# Designing a minibinder for a DUF3387 domain

The target is a DUF3387 domain-containing protein from Bacteroidota, and its sequence here may cover just one domain. The site is mostly helical, combining nonpolar side chains with acidic and basic ones.

Target sequence: MHKKDYIQRQFEEFGKVLSVLLTFKKNRDWEAFEKKAQEAANSFTHLDLEKTENLSEEEFDVQLIKTPALTYDQKKILANLLFEKMNSYDERGYPEKYDATKAKCRVIYSALKNDLTQHEYDLDVHYKLELLRK

Starting binder, 86 residues: DIIDLLFYIIDAVSKEDFDEETRKEIKRILEKVKKFVKSAEEKGEFDPVIIEFIEHNLEKIDEYFNSNGDFGGMDYYAAQIIEILQ

Folding the sequences together gives this model.
Amino acid sequence: MHKKDYIQRQFEEFGKVLSVLLTFKKNRDWEAFEKKAQEAANSFTHLDLEKTENLSEEEFDVQLIKTPALTYDQKKILANLLFEKMNSYDERGYPEKYDATKAKCRVIYSALKNDLTQHEYDLDVHYKLELLRK
Amino acid sequence: DIIDLLFYIIDAVSKEDFDEETRKEIKRILEKVKKFVKSAEEKGEFDPVIIEFIEHNLEKIDEYFNSNGDFGGMDYYAAQIIEILQ
Repeated sequence: MHKKDYIQRQFEEFGKVLSVLLTFKKNRDWEAFEKKAQEAANSFTHLDLEKTENLSEEEFDVQLIKTPALTYDQKKILANLLFEKMNSYDERGYPEKYDATKAKCRVIYSALKNDLTQHEYDLDVHYKLELLRK
Repeated sequence: DIIDLLFYIIDAVSKEDFDEETRKEIKRILEKVKKFVKSAEEKGEFDPVIIEFIEHNLEKIDEYFNSNGDFGGMDYYAAQIIEILQ
């Protein structure tokens, strides 16, 4: 009872975070965008988003994704935050950060797709991986 | 603009208690977005995977909108459409 209720409420609360991030992006308020993304990563996953972005792809995969440190829903929230940051780097003209963040997105969304604890096929993850295939 | 219409849905969800006028406006917005997507698909304006993603999110929004008062998921899916169109 508590685990499912807690996870469901957490994901519903993330929809509000995504909405706020997109509002800051629309207004080109990048300071607020970055601050909100960092706060959300900490609140939902207990991770420092800046430190997470500074990991190499291999460090990210081994330390955060293949190690059982995050639940499925926490991984999905982190993936969605990195996806938003990836797109912000594209809009802001930072191709090296875009490429590095895209690589991490591919790692985490692939792990979500292959997660054997998930009983339902997650179409969000499917389409995110298709969008990442360039 | 489609993005502004989707932000209307997001704002409406934040209020949690939709009046009849708001529900009618959301319904009208969803029809406009569906027509936009169909037109964009016919004109080849987007990669097919983008169209499929938008259609997936619209289907989820419809499920919440038609679910007798549980609108709490609509903002997430509307936000995903905005993100891909921005």

All structures and changes in binding are computed, not measured. Each variant is built on and compared with the working design, the best so far. Residues belong to the binder unless marked as the target's.

## Phe7→Trp, Glu52→Asp, Phe53→Val, Gln86→His

What happens when one ring grows and another disappears?

Prediction: The variant falls far behind, with no reliable pose. In the starting design, Phe7 in helix 1 touches target Leu22, while Glu52 and Phe53 in helix 3 meet target Tyr127. Terminal Gln86 only grazes the target. No single mutation can be blamed.

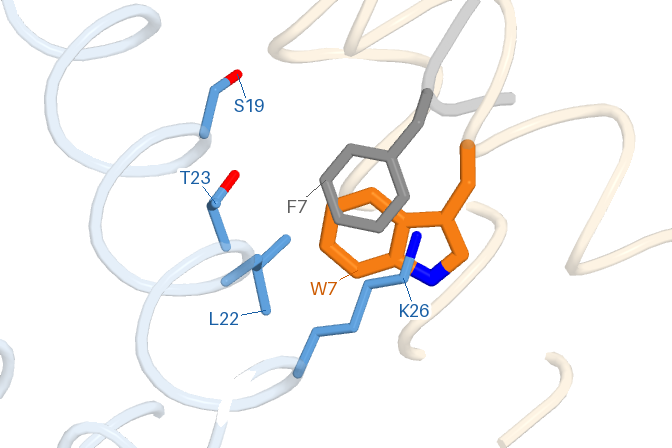
Phe7→Trp near target Ser19, Leu22, Thr23 and Lys26, with the old side chain gray, the new one orange and target residues blue. Only one of the repeated predictions is pictured each time, with dashes for its possible hydrogen bonds; the discussion ignores those that don't recur across predictions.

## His56→Phe, Gln80→Asn

How do a nonpolar ring in helix 3 and a shorter amide in helix 4 fare?

Prediction: The pair is predicted to impair binding greatly. His56 hydrogen-bonds to target Asp124, and Gln80 to target Lys128. Both bonds vanish and the binder shifts. Phenylalanine cannot replace histidine's hydrogen bond, which may contribute.

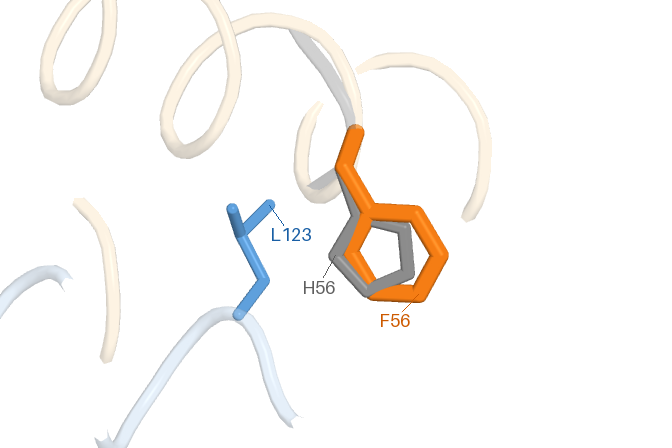
His56→Phe near target Leu123, with the old binder laid onto the new pose.

## Phe53→Ile

Can a branched side chain replace this helix 3 ring?

Prediction: This mutation alone comes out far behind, and the pose becomes uncertain. Phe53 lies against target Tyr127, Lys128 and Leu131. Isoleucine is also hydrophobic, so the ring's reach and flat face probably matter.

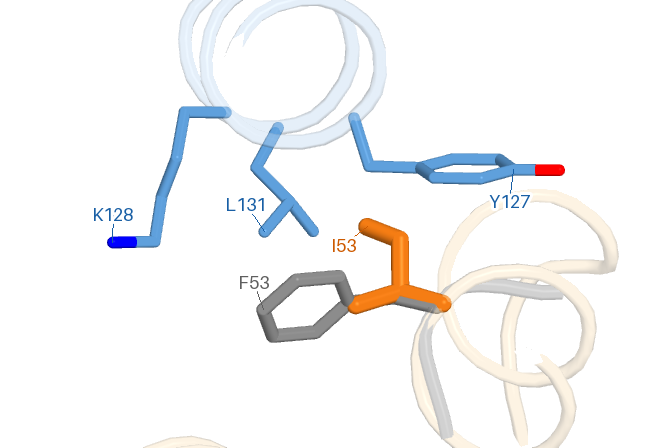
Phe53→Ile near target Tyr127, Lys128 and Leu131, with the variant laid onto the earlier pose.

## Asp4→Ala, Phe7→Trp, Glu16→Asp, Tyr76→Glu

What follows from changing helix 1, a loop and helix 4 together?

Prediction: Modelled binding deteriorates sharply, leaving no trustworthy pose. Alanine cannot keep Asp4's salt bridge to target Lys26. Tyr76 covers target Phe11, Phe14, Gly15 and Leu18, a nonpolar patch likely to suit glutamate poorly, though neither effect is isolated.

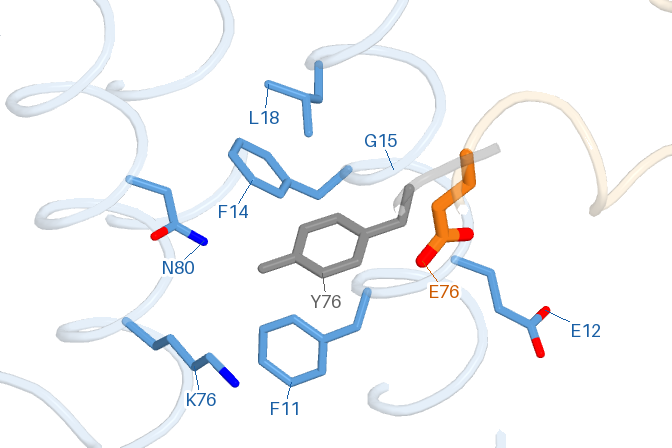
Tyr76→Glu near target Phe11, Phe14, Gly15 and Leu18.

## Glu52→Ala, Ala79→Leu

What if helix 3 loses bulk while helix 4 gains it?

Prediction: The variant trails badly and cannot be placed with confidence. Glu52 rests on target Tyr127, and Ala79 on target Leu18. Trimming the first or inserting a branched side chain at the second could be responsible.

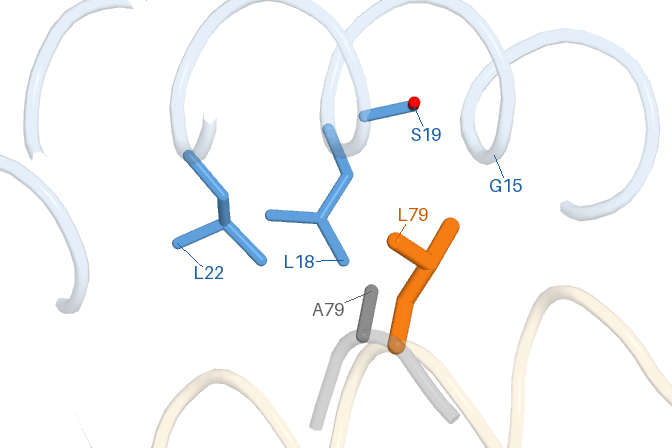
Ala79→Leu near target Gly15, Leu18, Ser19 and Leu22.

## Val49→Ala, Glu83→Gln

How does the binder take a smaller residue in helix 3 and a neutralized acid in helix 4?

Prediction: It comes out behind. Gln83 replaces a like-charge encounter with target Glu84 with hydrogen bonds to that residue and target Lys128. However, Ala49 loses valine's packing on target Glu130, and Phe53 leaves target Lys128 and Leu131. The losses may outweigh the gains.

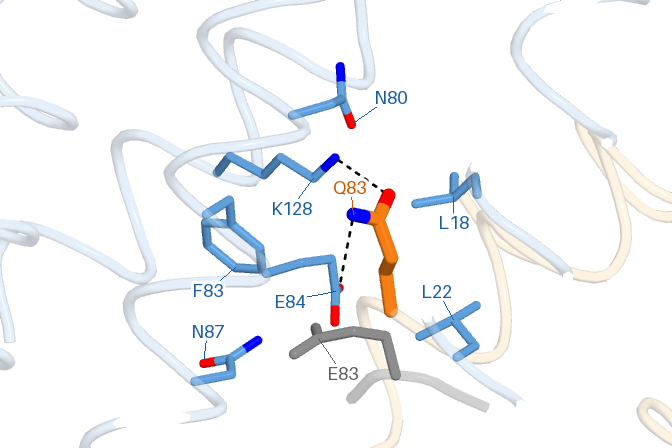
Glu83→Gln near target Leu18, Glu84 and Lys128.

## Tyr76→Trp, Ala79→Glu

What do a larger ring and a new acid do in helix 4?

Prediction: Computed binding is essentially unchanged, so the starting design stays. Trp76 still covers target Phe11, Phe14 and Leu18 but lacks tyrosine's hydrogen bonds to target Asn80 and Asp124. Glu79 extends across the target helix and bonds to the backbone of its Ser19, perhaps compensating.

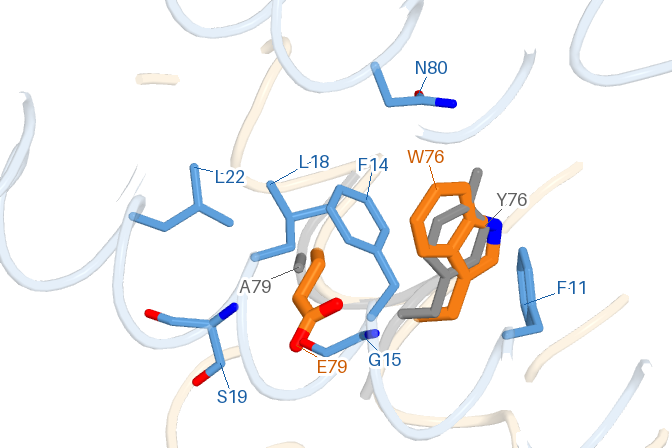
Tyr76→Trp and Ala79→Glu near target Phe11, Phe14, Leu18 and Ser19.

## Glu16→Asp, Asn57→Asp, Ala79→Tyr, Glu83→Lys

What comes of a set that adds a ring and reverses a charge in helix 4?

Prediction: A large loss of binding is expected. The pose shifts, Tyr79 meets target Leu22 where alanine met Leu18, and Lys83 sits near the like-charged target Lys25. Asp4's salt bridge also breaks. Crowding and repulsion are plausible causes, as neither new aspartate holds a contact.

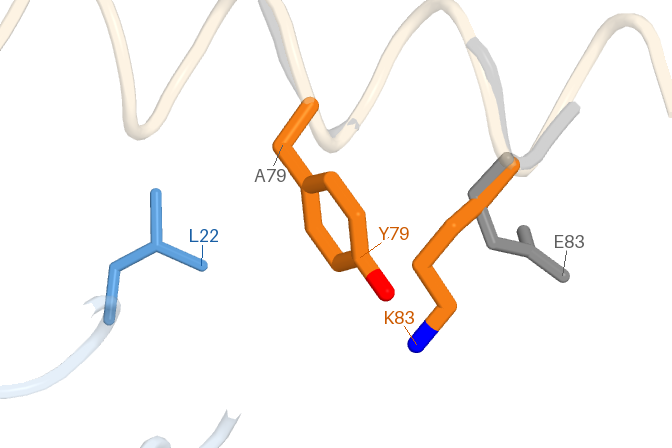
Glu83→Lys and Ala79→Tyr near target Leu22, with the old binder laid onto the new pose.

## Glu16→Asp, Glu52→Lys, Tyr76→His, Tyr77→Ile

What happens when neighboring tyrosines in helix 4 change alongside two acids?

Prediction: This set lands far behind, without a dependable pose. Histidine offers the target's Phe11 and Phe14 a smaller, more polar ring than Tyr76 does. The charge reversal at 52, beside target Tyr127, could also matter.

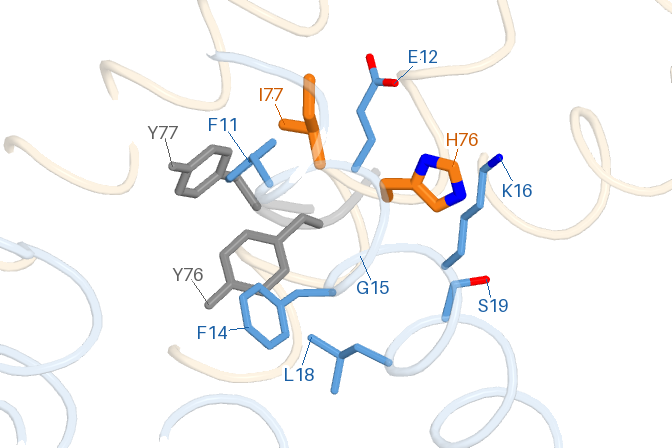
Tyr76→His and Tyr77→Ile near target Phe11, Phe14, Gly15 and Leu18.

## Asp75→Ser

What does a small neutral residue do here in helix 4?

Prediction: It is predicted to improve binding, and Ser75 enters the working design. Aspartate only brushes target Gly15, Lys16 and Ser19, and serine just Gly15, while Tyr76 loses target Leu18. These contacts do not explain the gain. A small, uncharged group may simply be easier to fit against the target helix.

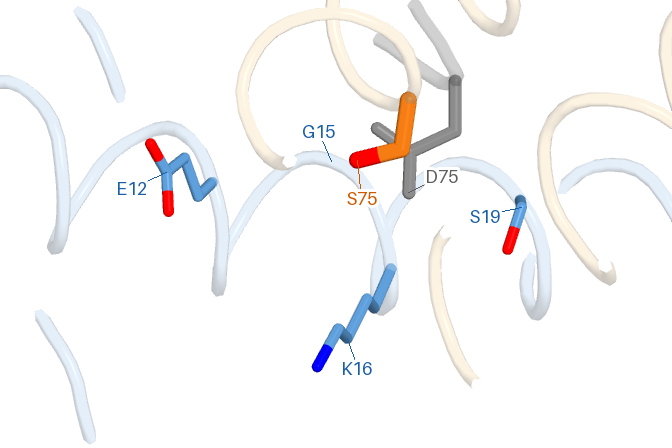
Asp75→Ser near target Glu12, Gly15, Lys16 and Ser19.

## Phe7→Leu, Asp47→Arg, Asp70→Thr, Tyr76→Asp

How does replacing two rings and two loop acids turn out?

Prediction: Binding is predicted to suffer greatly, and no pose is convincing. Thr70 removes a negative charge near target Glu12, but Phe7's ring leaves target Ser19 and Leu22. Asp76 also substitutes an acid for the ring facing the target's phenylalanines, a likely but unproven culprit.

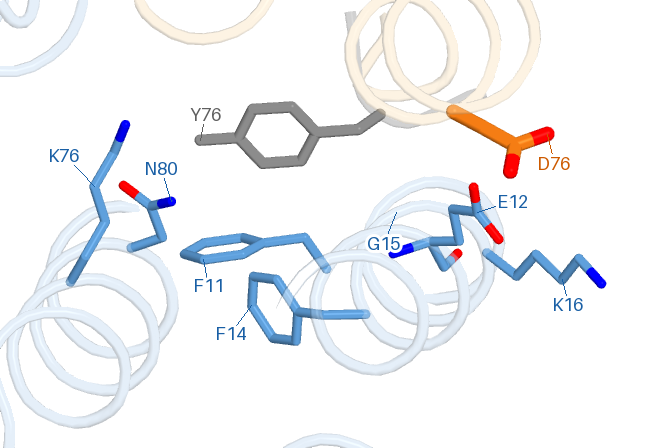
Tyr76→Asp near target Phe11, Glu12, Phe14 and Gly15.

## Ile10→Phe, Glu83→Thr

What about a new ring in helix 1 and a short polar residue in helix 4?

Prediction: The pair comes out ahead, and both join the working design. Phe10 keeps isoleucine's contact with target Ser19 and reaches target Leu22, while Phe7 gains target Thr23 and Lys26. Thr83 gives up a salt bridge to target Lys128 but hydrogen-bonds to target Glu84, which glutamate would repel. Either mutation could supply the benefit.

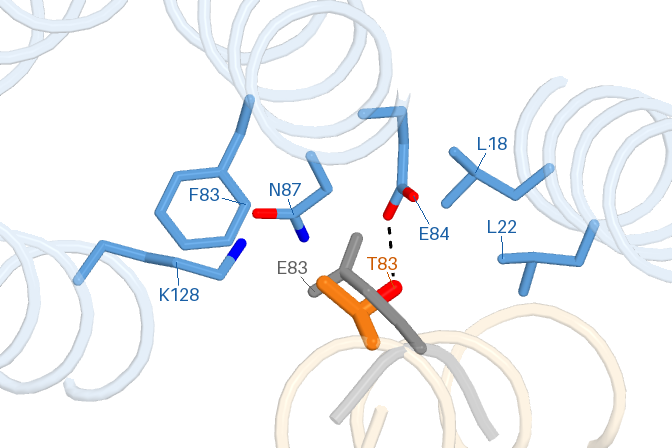
Glu83→Thr near target Phe83, Glu84 and Lys128.

## Asp4→Ser, Tyr64→Arg, Ser75→Ile, Ile82→His

How do these mutations across helices 1, 3 and 4 combine?

Prediction: Together they are expected to impair binding. Ser4 loses the salt bridge to target Lys26, and Arg64 barely keeps tyrosine's contact with target Gln8. His82 puts a polar ring on target Leu22. Ile75 spreads onto target Lys16 and Ser19, but this added contact does not rescue the set.

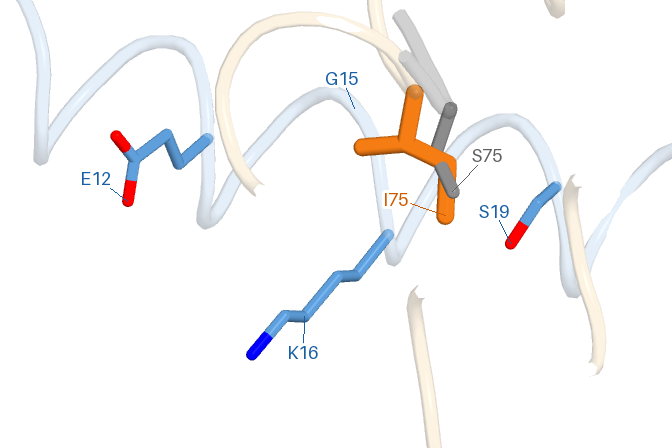
Ser75→Ile near target Gly15, Lys16 and Ser19.

## Glu63→Asp, Gln80→Phe

What results from shortening a helix 3 acid and making a helix 4 amide aromatic?

Prediction: The variant falls behind. Gln80's hydrogen bonds to target Asn80 and Lys128 give way to a ring against target Asp124. Position 63 has no stable target contact, so this exchange is the likelier cause.

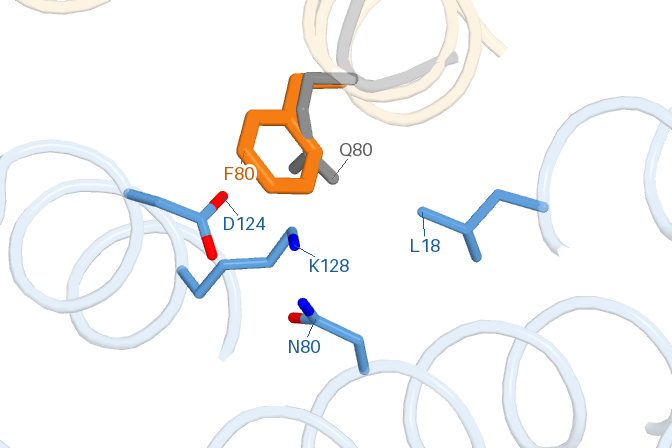
Gln80→Phe near target Asn80, Asp124 and Lys128.

## Lys27→Arg, Val49→Leu, Ile50→Lys, Gln80→Asn

What happens when the start of helix 3 changes along with helices 2 and 4?

Prediction: Modelled binding improves, and all four mutations enter the working design. Leu49 keeps valine's contacts with target Tyr127 and Glu130. Lys50 meets Tyr127 where isoleucine met target Leu131, and Ile84 also gains Tyr127. Arg27 makes no lasting contact.

Repacking around that ring may help, though no mutation is isolated. Asn80 forfeits glutamine's hydrogen bonds, so they appear dispensable in this setting.

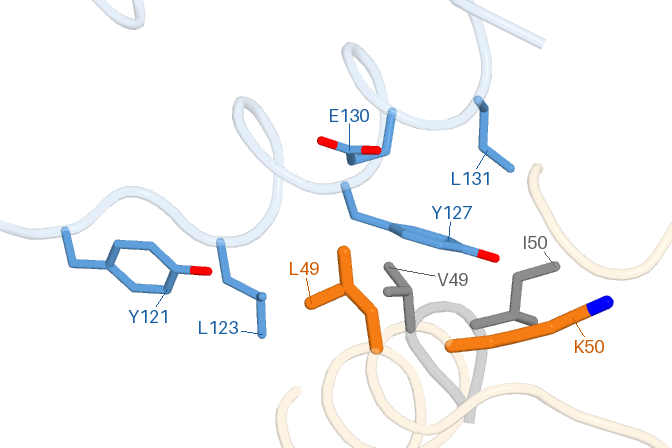
Val49→Leu and Ile50→Lys near target Tyr127, Glu130 and Leu131.

## Phe53→Tyr, Asn80→Phe

What do an added hydroxyl in helix 3 and a ring in helix 4 achieve?

Prediction: The variant comes out level and is not kept. Tyr53 preserves packing on target Leu123, Asp124 and Tyr127 and adds a hydrogen bond to Asp124. Phe80 rests on target Asn80 and Asp124, perhaps costing little now because the asparagine it replaces has no hydrogen bonds to the target.

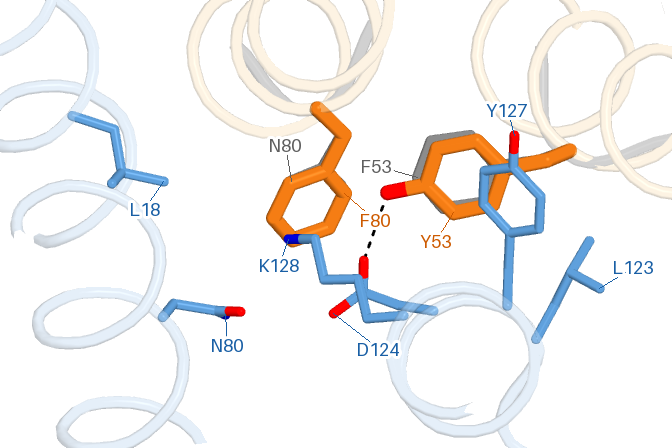
Phe53→Tyr and Asn80→Phe near target Asn80, Leu123, Asp124 and Tyr127.

## Phe53→Tyr, Glu55→Lys

How does the same hydroxyl fare with a charge reversal in helix 3?

Prediction: Computed binding hardly moves, and the working design stands. Tyr53 again bonds to target Asp124, while neither residue at 55 engages the target. The ring seems to matter more than the hydroxyl.

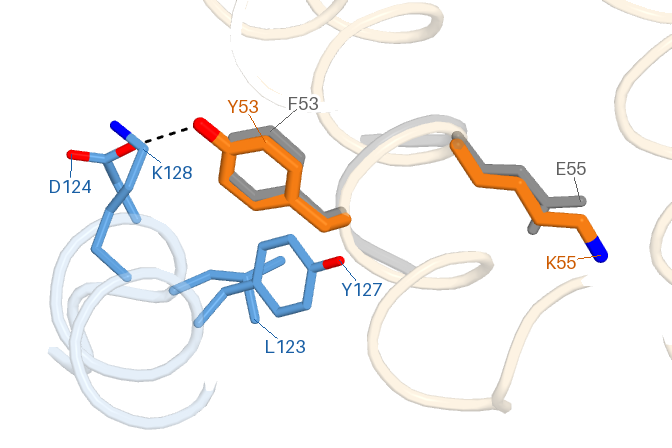
Phe53→Tyr and Glu55→Lys near target Leu123, Asp124 and Tyr127.

## The final design

The best design carries Ile10→Phe, Lys27→Arg, Val49→Leu, Ile50→Lys, Asp75→Ser, Gln80→Asn and Glu83→Thr. It comes out far ahead of the start in the prediction, with a confidently modelled interface.

Final sequence: DIIDLLFYIFDAVSKEDFDEETRKEIRRILEKVKKFVKSAEEKGEFDPLKIEFIEHNLEKIDEYFNSNGDFGGMSYYAANIITILQ

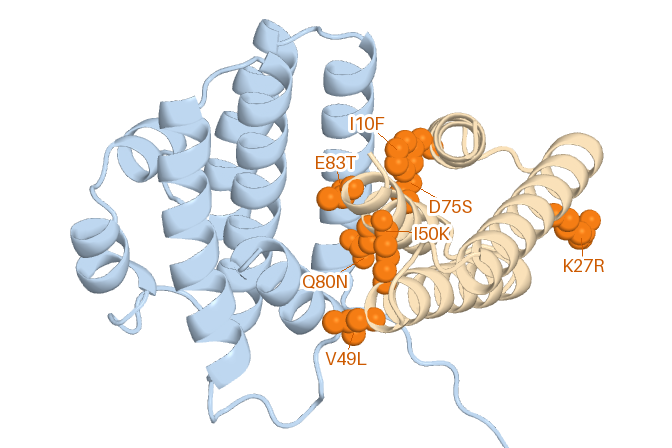
The final complex, with the target pale blue, the binder pale orange and side chains that differ from the start as orange spheres.

## What this target wants from a binder

The predictions favor aromatic rings at 53, against target Leu123 and Tyr127, and at 76, over target Phe11, Phe14 and Leu18. Tyrosine appears tolerated at 53, and tryptophan at 76 when paired with Glu79. Phe7, Phe10 and Ile82 cover target Leu22, while Leu49, Lys50 and Ile84 meet target Tyr127.

Among polar positions, the favored design has a small neutral serine at 75, threonine at 83 bonding to target Glu84, and an acid at 4 pairing with target Lys26. Only the serine's benefit is isolated.

The clearest substitution to avoid is isoleucine at 53. On weaker evidence from combined mutations, the predictions also disfavor acids or histidine at 76, leucine or tyrosine at 79, phenylalanine at 56, lysine at 83, and replacing Phe7 or Glu52.